Scientist: The target is a bacterial Rieske domain-containing protein, and the binder is a nanobody, both numbered sequentially along the chain.

Target: MTSDTRLRRIDLLALADLPDGTMQMAFVDGIDQVIVIHTGGTVRAFQGICTHEYFELDKGFLTGGGSPGPDGRPVGTITCALHLSRFDLADGEALDPPAELPLMAYPVIIEDGRVLIEVPEGPLPVNE

Starting nanobody: EVQLVESGGGLVQAGGSLRLSCVASGIDFAYHQLAWYRQPPGNERDWVATIYDSVTYYADSVKGRFTVSRDNAKNTLYLQMNSLEPEDTATYYCWDDYYMIWGQGTLVTVSS

Computed backbone of the complex, before any changes:
């Protein structure tokens, strides 16, 4: 029975340091990279490395498009600068080759002005 | 099963006030990114207000009149609506971004 996976909360950064329209790389356990993106009034977190080849996503670009959000407007995308694959900010899905695997998404909570992720104990899952 | 249920809508005269509630069941939505949206008759759903724990943002059309708040102990999100105008007439929806789910909506009608 897998319903009892233990979760941990990992503090990544201050919300005040992540204005809307921006993104920032954070590190978990000193090594795992998490890209934190504040766009359209929502904060999301994903694996920080492109799924096609190793490349830090904070060196890429926030772009338009993506799935409709709650108001029917596109949520946006992040574009990896290496081969210009886009990923949907709703769920991390790869929208353009050469990337095929989605960015792993990490659920976000915000507590006392801090952005945290809520993930299983152990190494962060990453698609590559 | 995760559900959001809005309440507190109704008919009110212009200049009046209402307080909407959204209660979550099946989950604890403390510290989730939560929002209110509204859908005027015959129009698309529009963003109204967002709350990240205690930090709040508002659409320009409601600033100074509406206040979003939450009571984590009661697992409830609120929208206090003051100085209501006929243009505020809409079905109001609660949104939880963690689960990406909507409530069923509560109708607010503001008469002149």
């Amino acid at each position: 029975m897998t319903s009892d996976t233990r979760l941990r909360r990992i503090d990544l950064l201050a919300l005040a340091d992540l204005p809307d329209g921006t993104m920032q790389m954070a590190f978990v356990d000193g090594i795992d990279q998490v890209i934190v993106i504040h766009t359209g009034g929502t904060v999301r977190a994903f694996q920080g490395i492109c799924t096609h080849e190793y490349f830090e996503l904070d060196k890429g670009f926030l772009t338009g498009g993506g799935s409709p959000g709650p108001d029917g407007r596109p949520v946006g995308t992040i574009t990896c600068a290496l081969h210009l694959s886009r990923f949907d900010l709703a769920d991390g899905e790869a929208l353009d080759p050469p990337a095929e695997l989605p960015l792993m998404a990490y659920p976000v909570i915000i507590e006392d002005g801090r952005v945290l992720i809520e993930v299983p104990e152990g190494p962060l899952p990453v698609n590559e | 099963e995760v559900q959001l249920v809005e309440s507190g809508g109704g008919l009110v005269q212009a200049g009046g006030s209402l307080r909407l509630s959204c209660v979550a069941s099946g989950i604890d939505f403390a510290y989730h990114q939560l929002a209110w949206y509204r859908q005027p008759p015959g129009n698309e759903r529009d963003w109204v207000a967002t709350i990240y724990d205690s930090v709040t943002y508002y659409a320009d059309s409601v600033k100074g009149r509406f206040t979003v708040s939450r009571d984590n102990a009661k697992n409830t999100l609120y929208l206090q609506m003051n100085s209501l105008e006929p243009e505020d007439t809409a079905t109001y929806y609660c949104w939880d971004d963690y689960y990406m789910i909507w409530g069923q909506g509560t109708l607010v009608t503001v008469s002149s």

Where is the site?

Colleague: It spans the target's strands around V43 and I110, plus neighbouring loops, including the one carrying P70. All structures and binding effects here are computed, not measured.

Scientist: Is binding gained or reduced with Y52→A in the nanobody's CDR2?

Colleague: Neither; predicted binding is about the same. The tyrosine lies against the target's L15, G41 and I110 and hydrogen-bonds to H38, while alanine only grazes I110. Those contacts seem dispensable, and the starting design remains the reference.

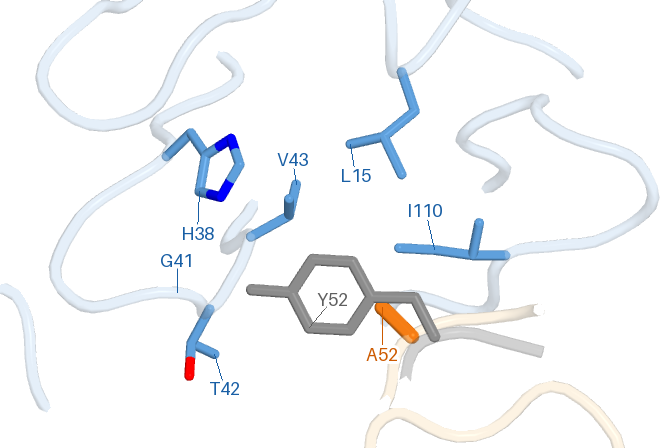
Y52→A near the target's L15, H38 and I110, with the old side chain gray, the new orange and target residues blue. Dashes in these pictures mark polar contacts in a single prediction; the text follows the consensus of the predictions, so the two can differ.

Scientist: Does the CDR3 variant D97→S + Y98→E gain or lose affinity?

Colleague: It loses a great deal of predicted affinity, with no reliable binding pose. D97 forms a salt bridge with the target's R44, and Y98 rests on P107 and I109 while hydrogen-bonding to E118. Serine lacks the charge and glutamate might repel E118, but their effects can't be separated.

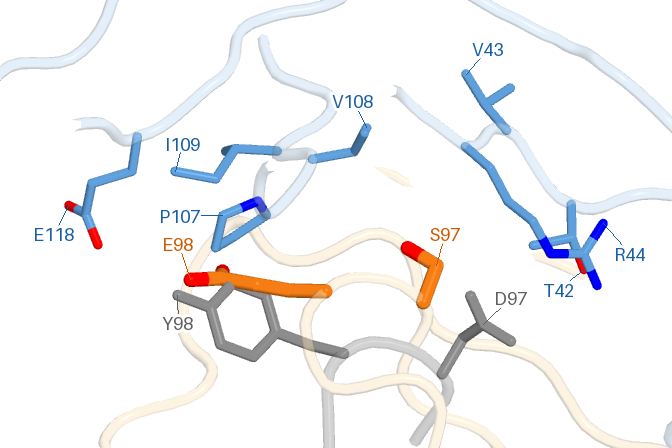
D97→S + Y98→E near the target's R44, P107, I109 and E118.

Scientist: How does D97→Q + M100→E, also in CDR3, alter recognition?

Colleague: Predicted recognition improves, making this the reference. Q97 gives up the salt bridge with the target's R44 and leans on T42. E100 takes over that bridge, where methionine only brushed A90. The acid may be better placed there, though neither change is tested alone.

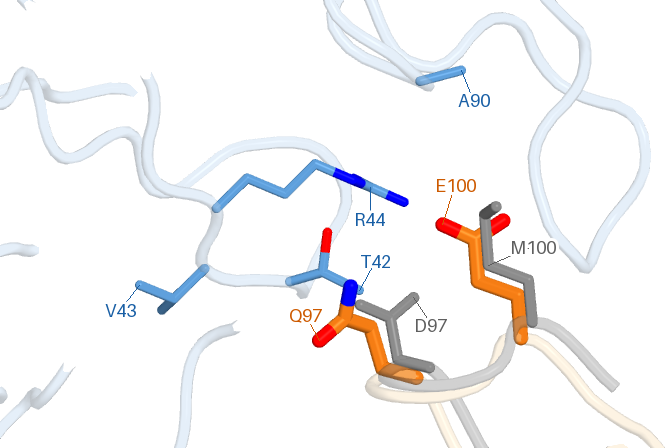
D97→Q + M100→E near the target's T42, R44 and A90.

Scientist: With W95→V in CDR3, does the nanobody bind more tightly?

Colleague: No; predicted binding is far weaker, and no convincing pose emerges. Tryptophan touches the target's T42 and P70, and valine is probably too small to span them.

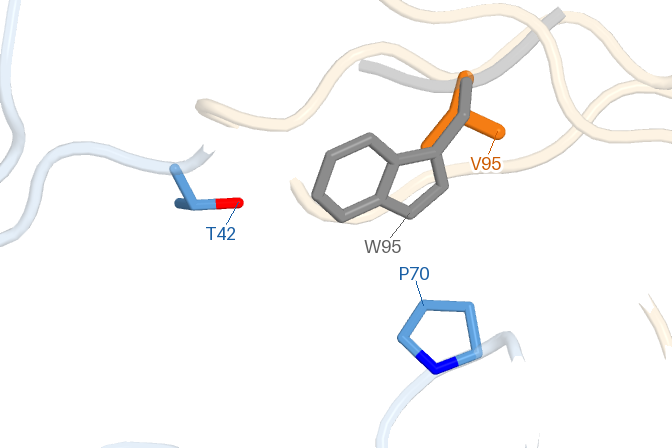
W95→V near the target's T42 and P70.

Scientist: Does Y31→L + D53→L raise, lower or preserve binding?

Colleague: It lowers predicted binding sharply, leaving the pose uncertain. Y31, in CDR1, lies along the target's I109 and E111, with a backbone-to-backbone hydrogen bond to I110. D53, in CDR2, hydrogen-bonds to the backbone of D112 and G113. A leucine side chain cannot make such bonds, though either change could contribute.

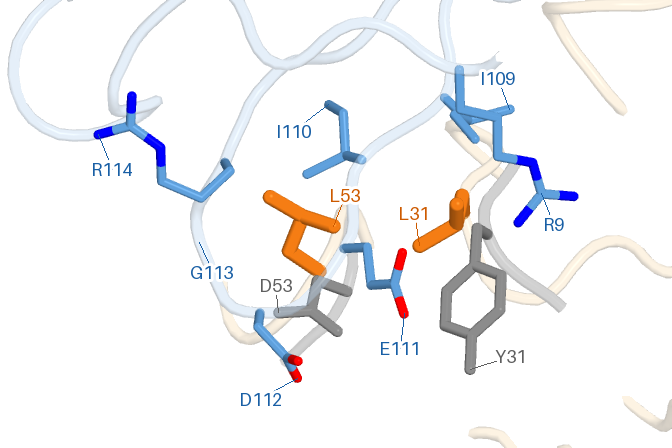
Y31→L + D53→L laid onto the reference pose, near the target's I109 through G113.

Scientist: After Y31→R, does it attach better?

Colleague: No, it is expected to attach about as before, so Y31 stays. Arginine keeps the I110 backbone bond and the contacts with the target's I109 and E111. It adds a salt bridge to E111 but approaches the positive R9, and these effects may cancel.

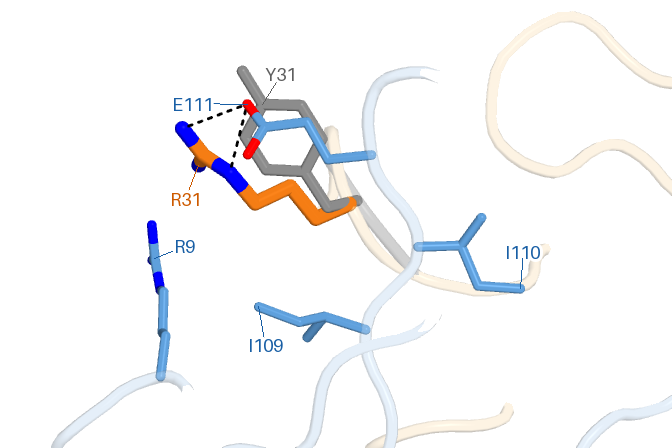
Y31→R near the target's R9, I109, I110 and E111.

Scientist: Is binding gained or reduced with Y52→A on the current reference?

Colleague: Gained, in the prediction, so this becomes the reference. The hydrogen bond to the target's H38 goes, and alanine only skims L15 and I110, but the nanobody's V55 now settles against L15. Removing the ring may allow a closer fit. The same change was neutral earlier, so its value seems to depend on the CDR3 sequence.

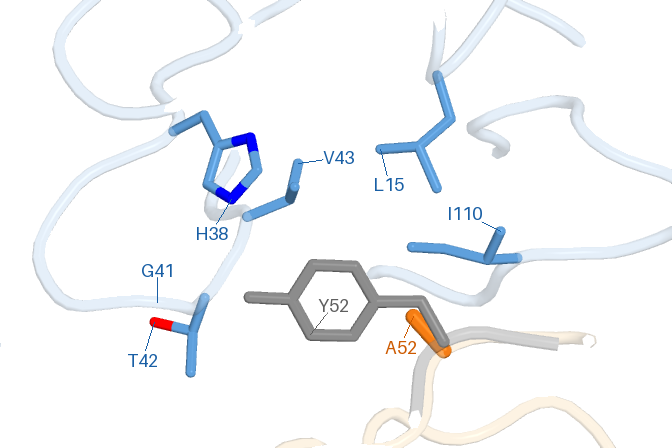
Y52→A near the target's L15, H38 and I110.

Scientist: Does the E100→N variant gain or lose affinity?

Colleague: It loses predicted affinity. The salt bridge with the target's R44 disappears, and the shorter, neutral asparagine finds no lasting partner. That suggests the charge pair matters.

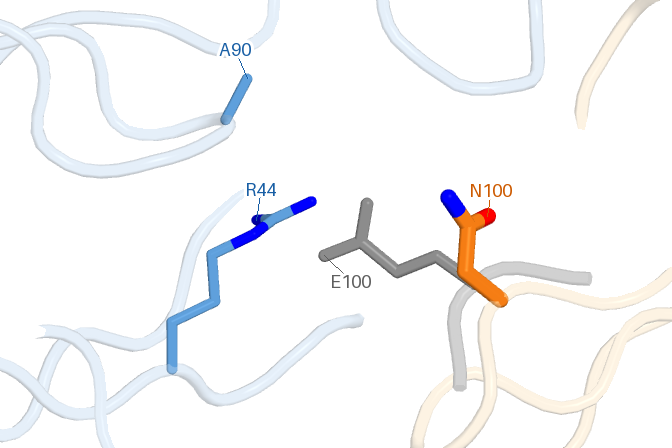
E100→N near the target's R44 and A90.

Scientist: How does D53→E alter recognition?

Colleague: Modelled recognition worsens. Glutamate keeps the hydrogen bonds to the backbone of the target's D112 and G113 but loses contact with I110. Both acids sit near the negative D112, so the extra length is the likelier problem.

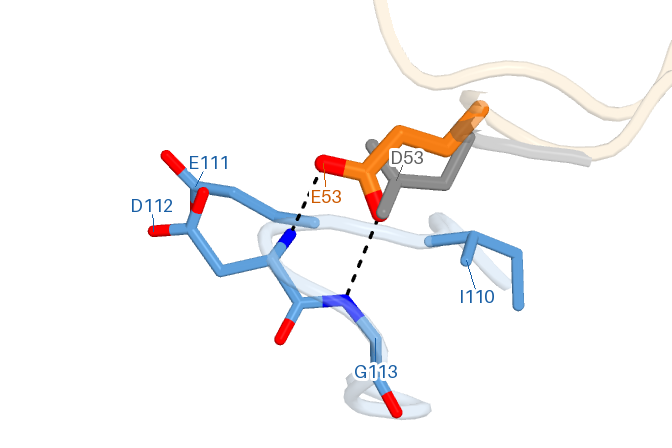
D53→E near the target's I110, E111, D112 and G113.

Scientist: Does D53→A bind more tightly than the reference?

Colleague: No; computed binding is much weaker. Alanine removes the like charge beside the target's D112, but it loses the bonds to that loop's backbone and scarcely reaches I110 or D112. Aspartate's bonds and fit apparently outweigh any repulsion.

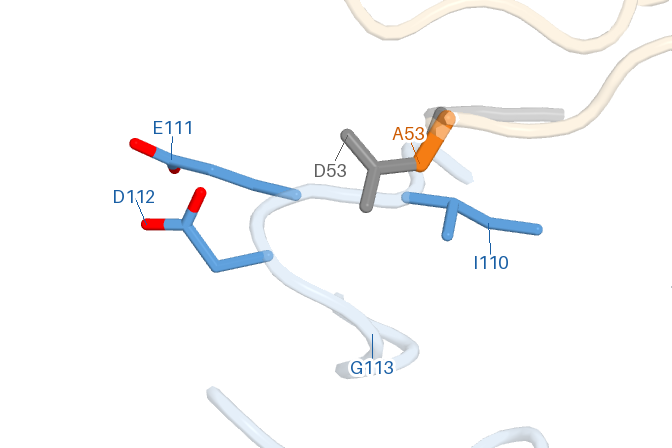
D53→A near the target's I110, E111, D112 and G113.

Scientist: Does Y98→H raise, lower or preserve binding?

Colleague: It lowers predicted binding greatly, and no dependable pose remains. Tyrosine covers the target's P107 and I109 and hydrogen-bonds to E118. The smaller, more polar histidine probably cannot do both jobs.

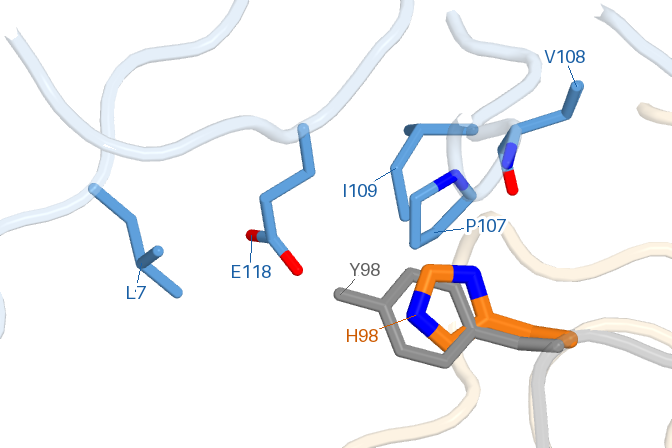
Y98→H near the target's P107, I109 and E118.

Scientist: Does the nanobody attach better after Y31→D?

Colleague: No, it is predicted to attach less well. Aspartate keeps the target's I109 contact and I110 backbone bond and forms a salt bridge with R9, while the nanobody's A52 moves against I110. However, it no longer rests on E111 and puts a like charge beside it. Since arginine was tolerated, a short acid seems a poor match here.

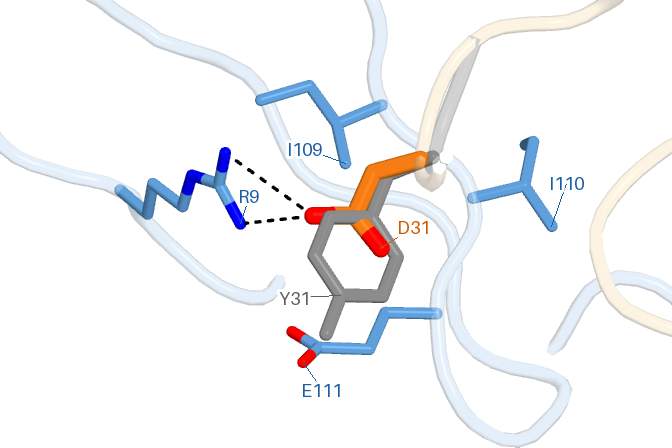
Y31→D near the target's R9, I109, I110 and E111.

Scientist: Is binding gained or reduced with Q33→W + W95→L?

Colleague: Greatly reduced in the model, with no credible pose. Q33, in CDR1, nestles against the target's T42, V43 and I110 and hydrogen-bonds to the V43 backbone. Tryptophan may crowd that spot, while leucine at 95 offers less surface to T42 and P70. Either could be responsible.

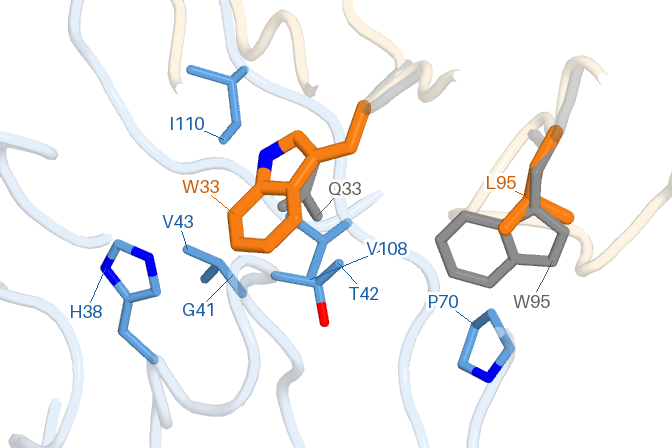
Q33→W + W95→L laid onto the reference pose, near the target's T42, V43, P70 and I110.

Scientist: Does the E100→T variant gain or lose affinity?

Colleague: Predicted affinity falls. Threonine loses the bridge to the target's R44 and makes no stable contact. The nanobody's Q33 and W95 also lose touch with T42, so the bridge may help seat neighbouring residues.

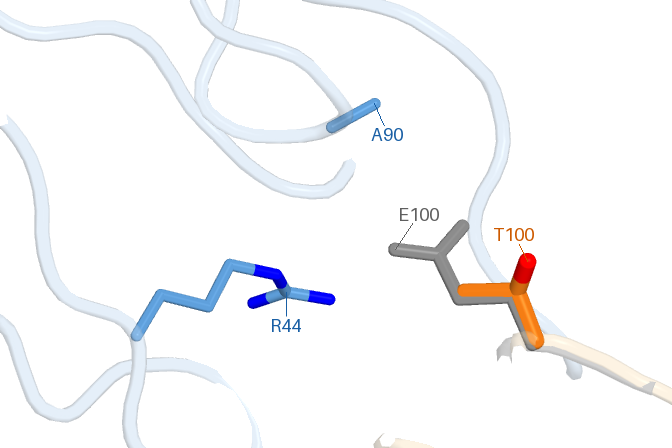
E100→T near the target's R44 and A90.

Scientist: How does E100→R alter recognition?

Colleague: Predicted recognition worsens drastically, and the pose becomes unreliable. Replacing the partner of the target's R44 with another positive charge plausibly turns attraction into repulsion, which would explain the greater loss than with neutral residues.

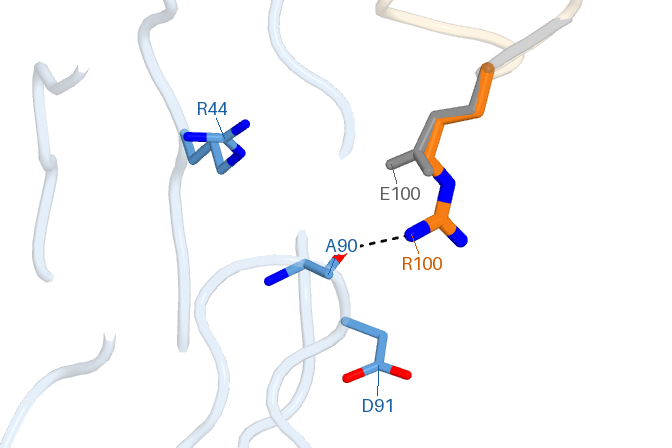
E100→R near the target's R44, A90 and D91.

Scientist: With A30→K in CDR1, is binding tighter?

Colleague: Yes, it is predicted to be tighter, and this becomes the reference. Neither residue makes a persistent target contact. Elsewhere, the nanobody's framework Y37 shifts from the target's P70 and D71 to P68 and G72, its E44 meets P70, and its D53 leaves E111. The contacts don't explain how lysine brings this about.

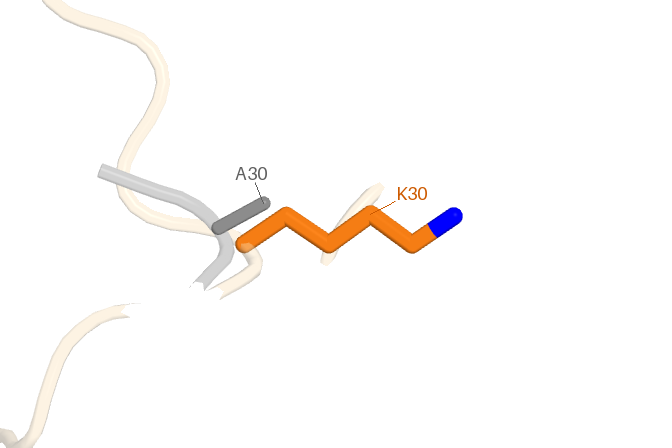
A30→K, with no target residue close enough to be drawn.

Scientist: Which design is best overall?

Colleague: The one carrying A30→K + Y52→A + D97→Q + M100→E. Its predicted binding is far better than the start's, though confidence in the interface is only moderate.

Final nanobody: EVQLVESGGGLVQAGGSLRLSCVASGIDFKYHQLAWYRQPPGNERDWVATIADSVTYYADSVKGRFTVSRDNAKNTLYLQMNSLEPEDTATYYCWDQYYEIWGQGTLVTVSS

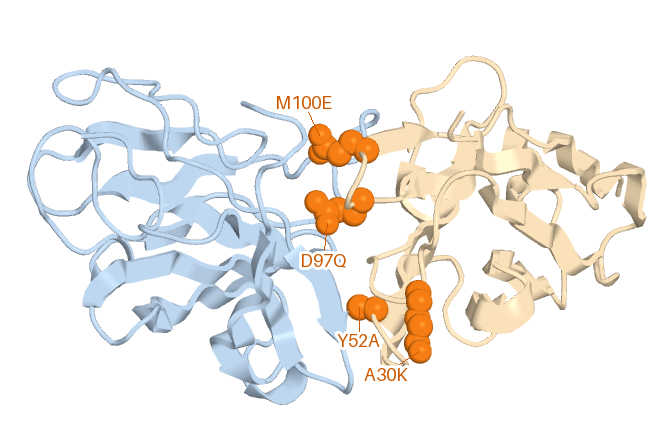
The final complex, with the target pale blue, the nanobody pale orange and side chains that differ from the start as orange spheres.

Scientist: What does this target want from a binder?

Colleague: The predictions favor an acid at nanobody position 100, pairing with the target's R44 and, in the final design, R73. They favor large aromatics in CDR3: W95 against T42 and the P70 loop, and Y98 across P107 and I109, bonding to E118. Position 53 suits a short aspartate that engages the D112 and G113 backbone. Position 31 accepts tyrosine or arginine along the I109 to E111 strand.

Q33 bonds to the V43 backbone, and framework residues cradle the P70 loop, though neither is tested in isolation. Alanine at 52 and lysine at 30 help in this background, probably indirectly. The predictions argue against smaller side chains at 95 or 98, a neutral or especially a positive residue at 100, aspartate at 31, and lengthening or trimming D53.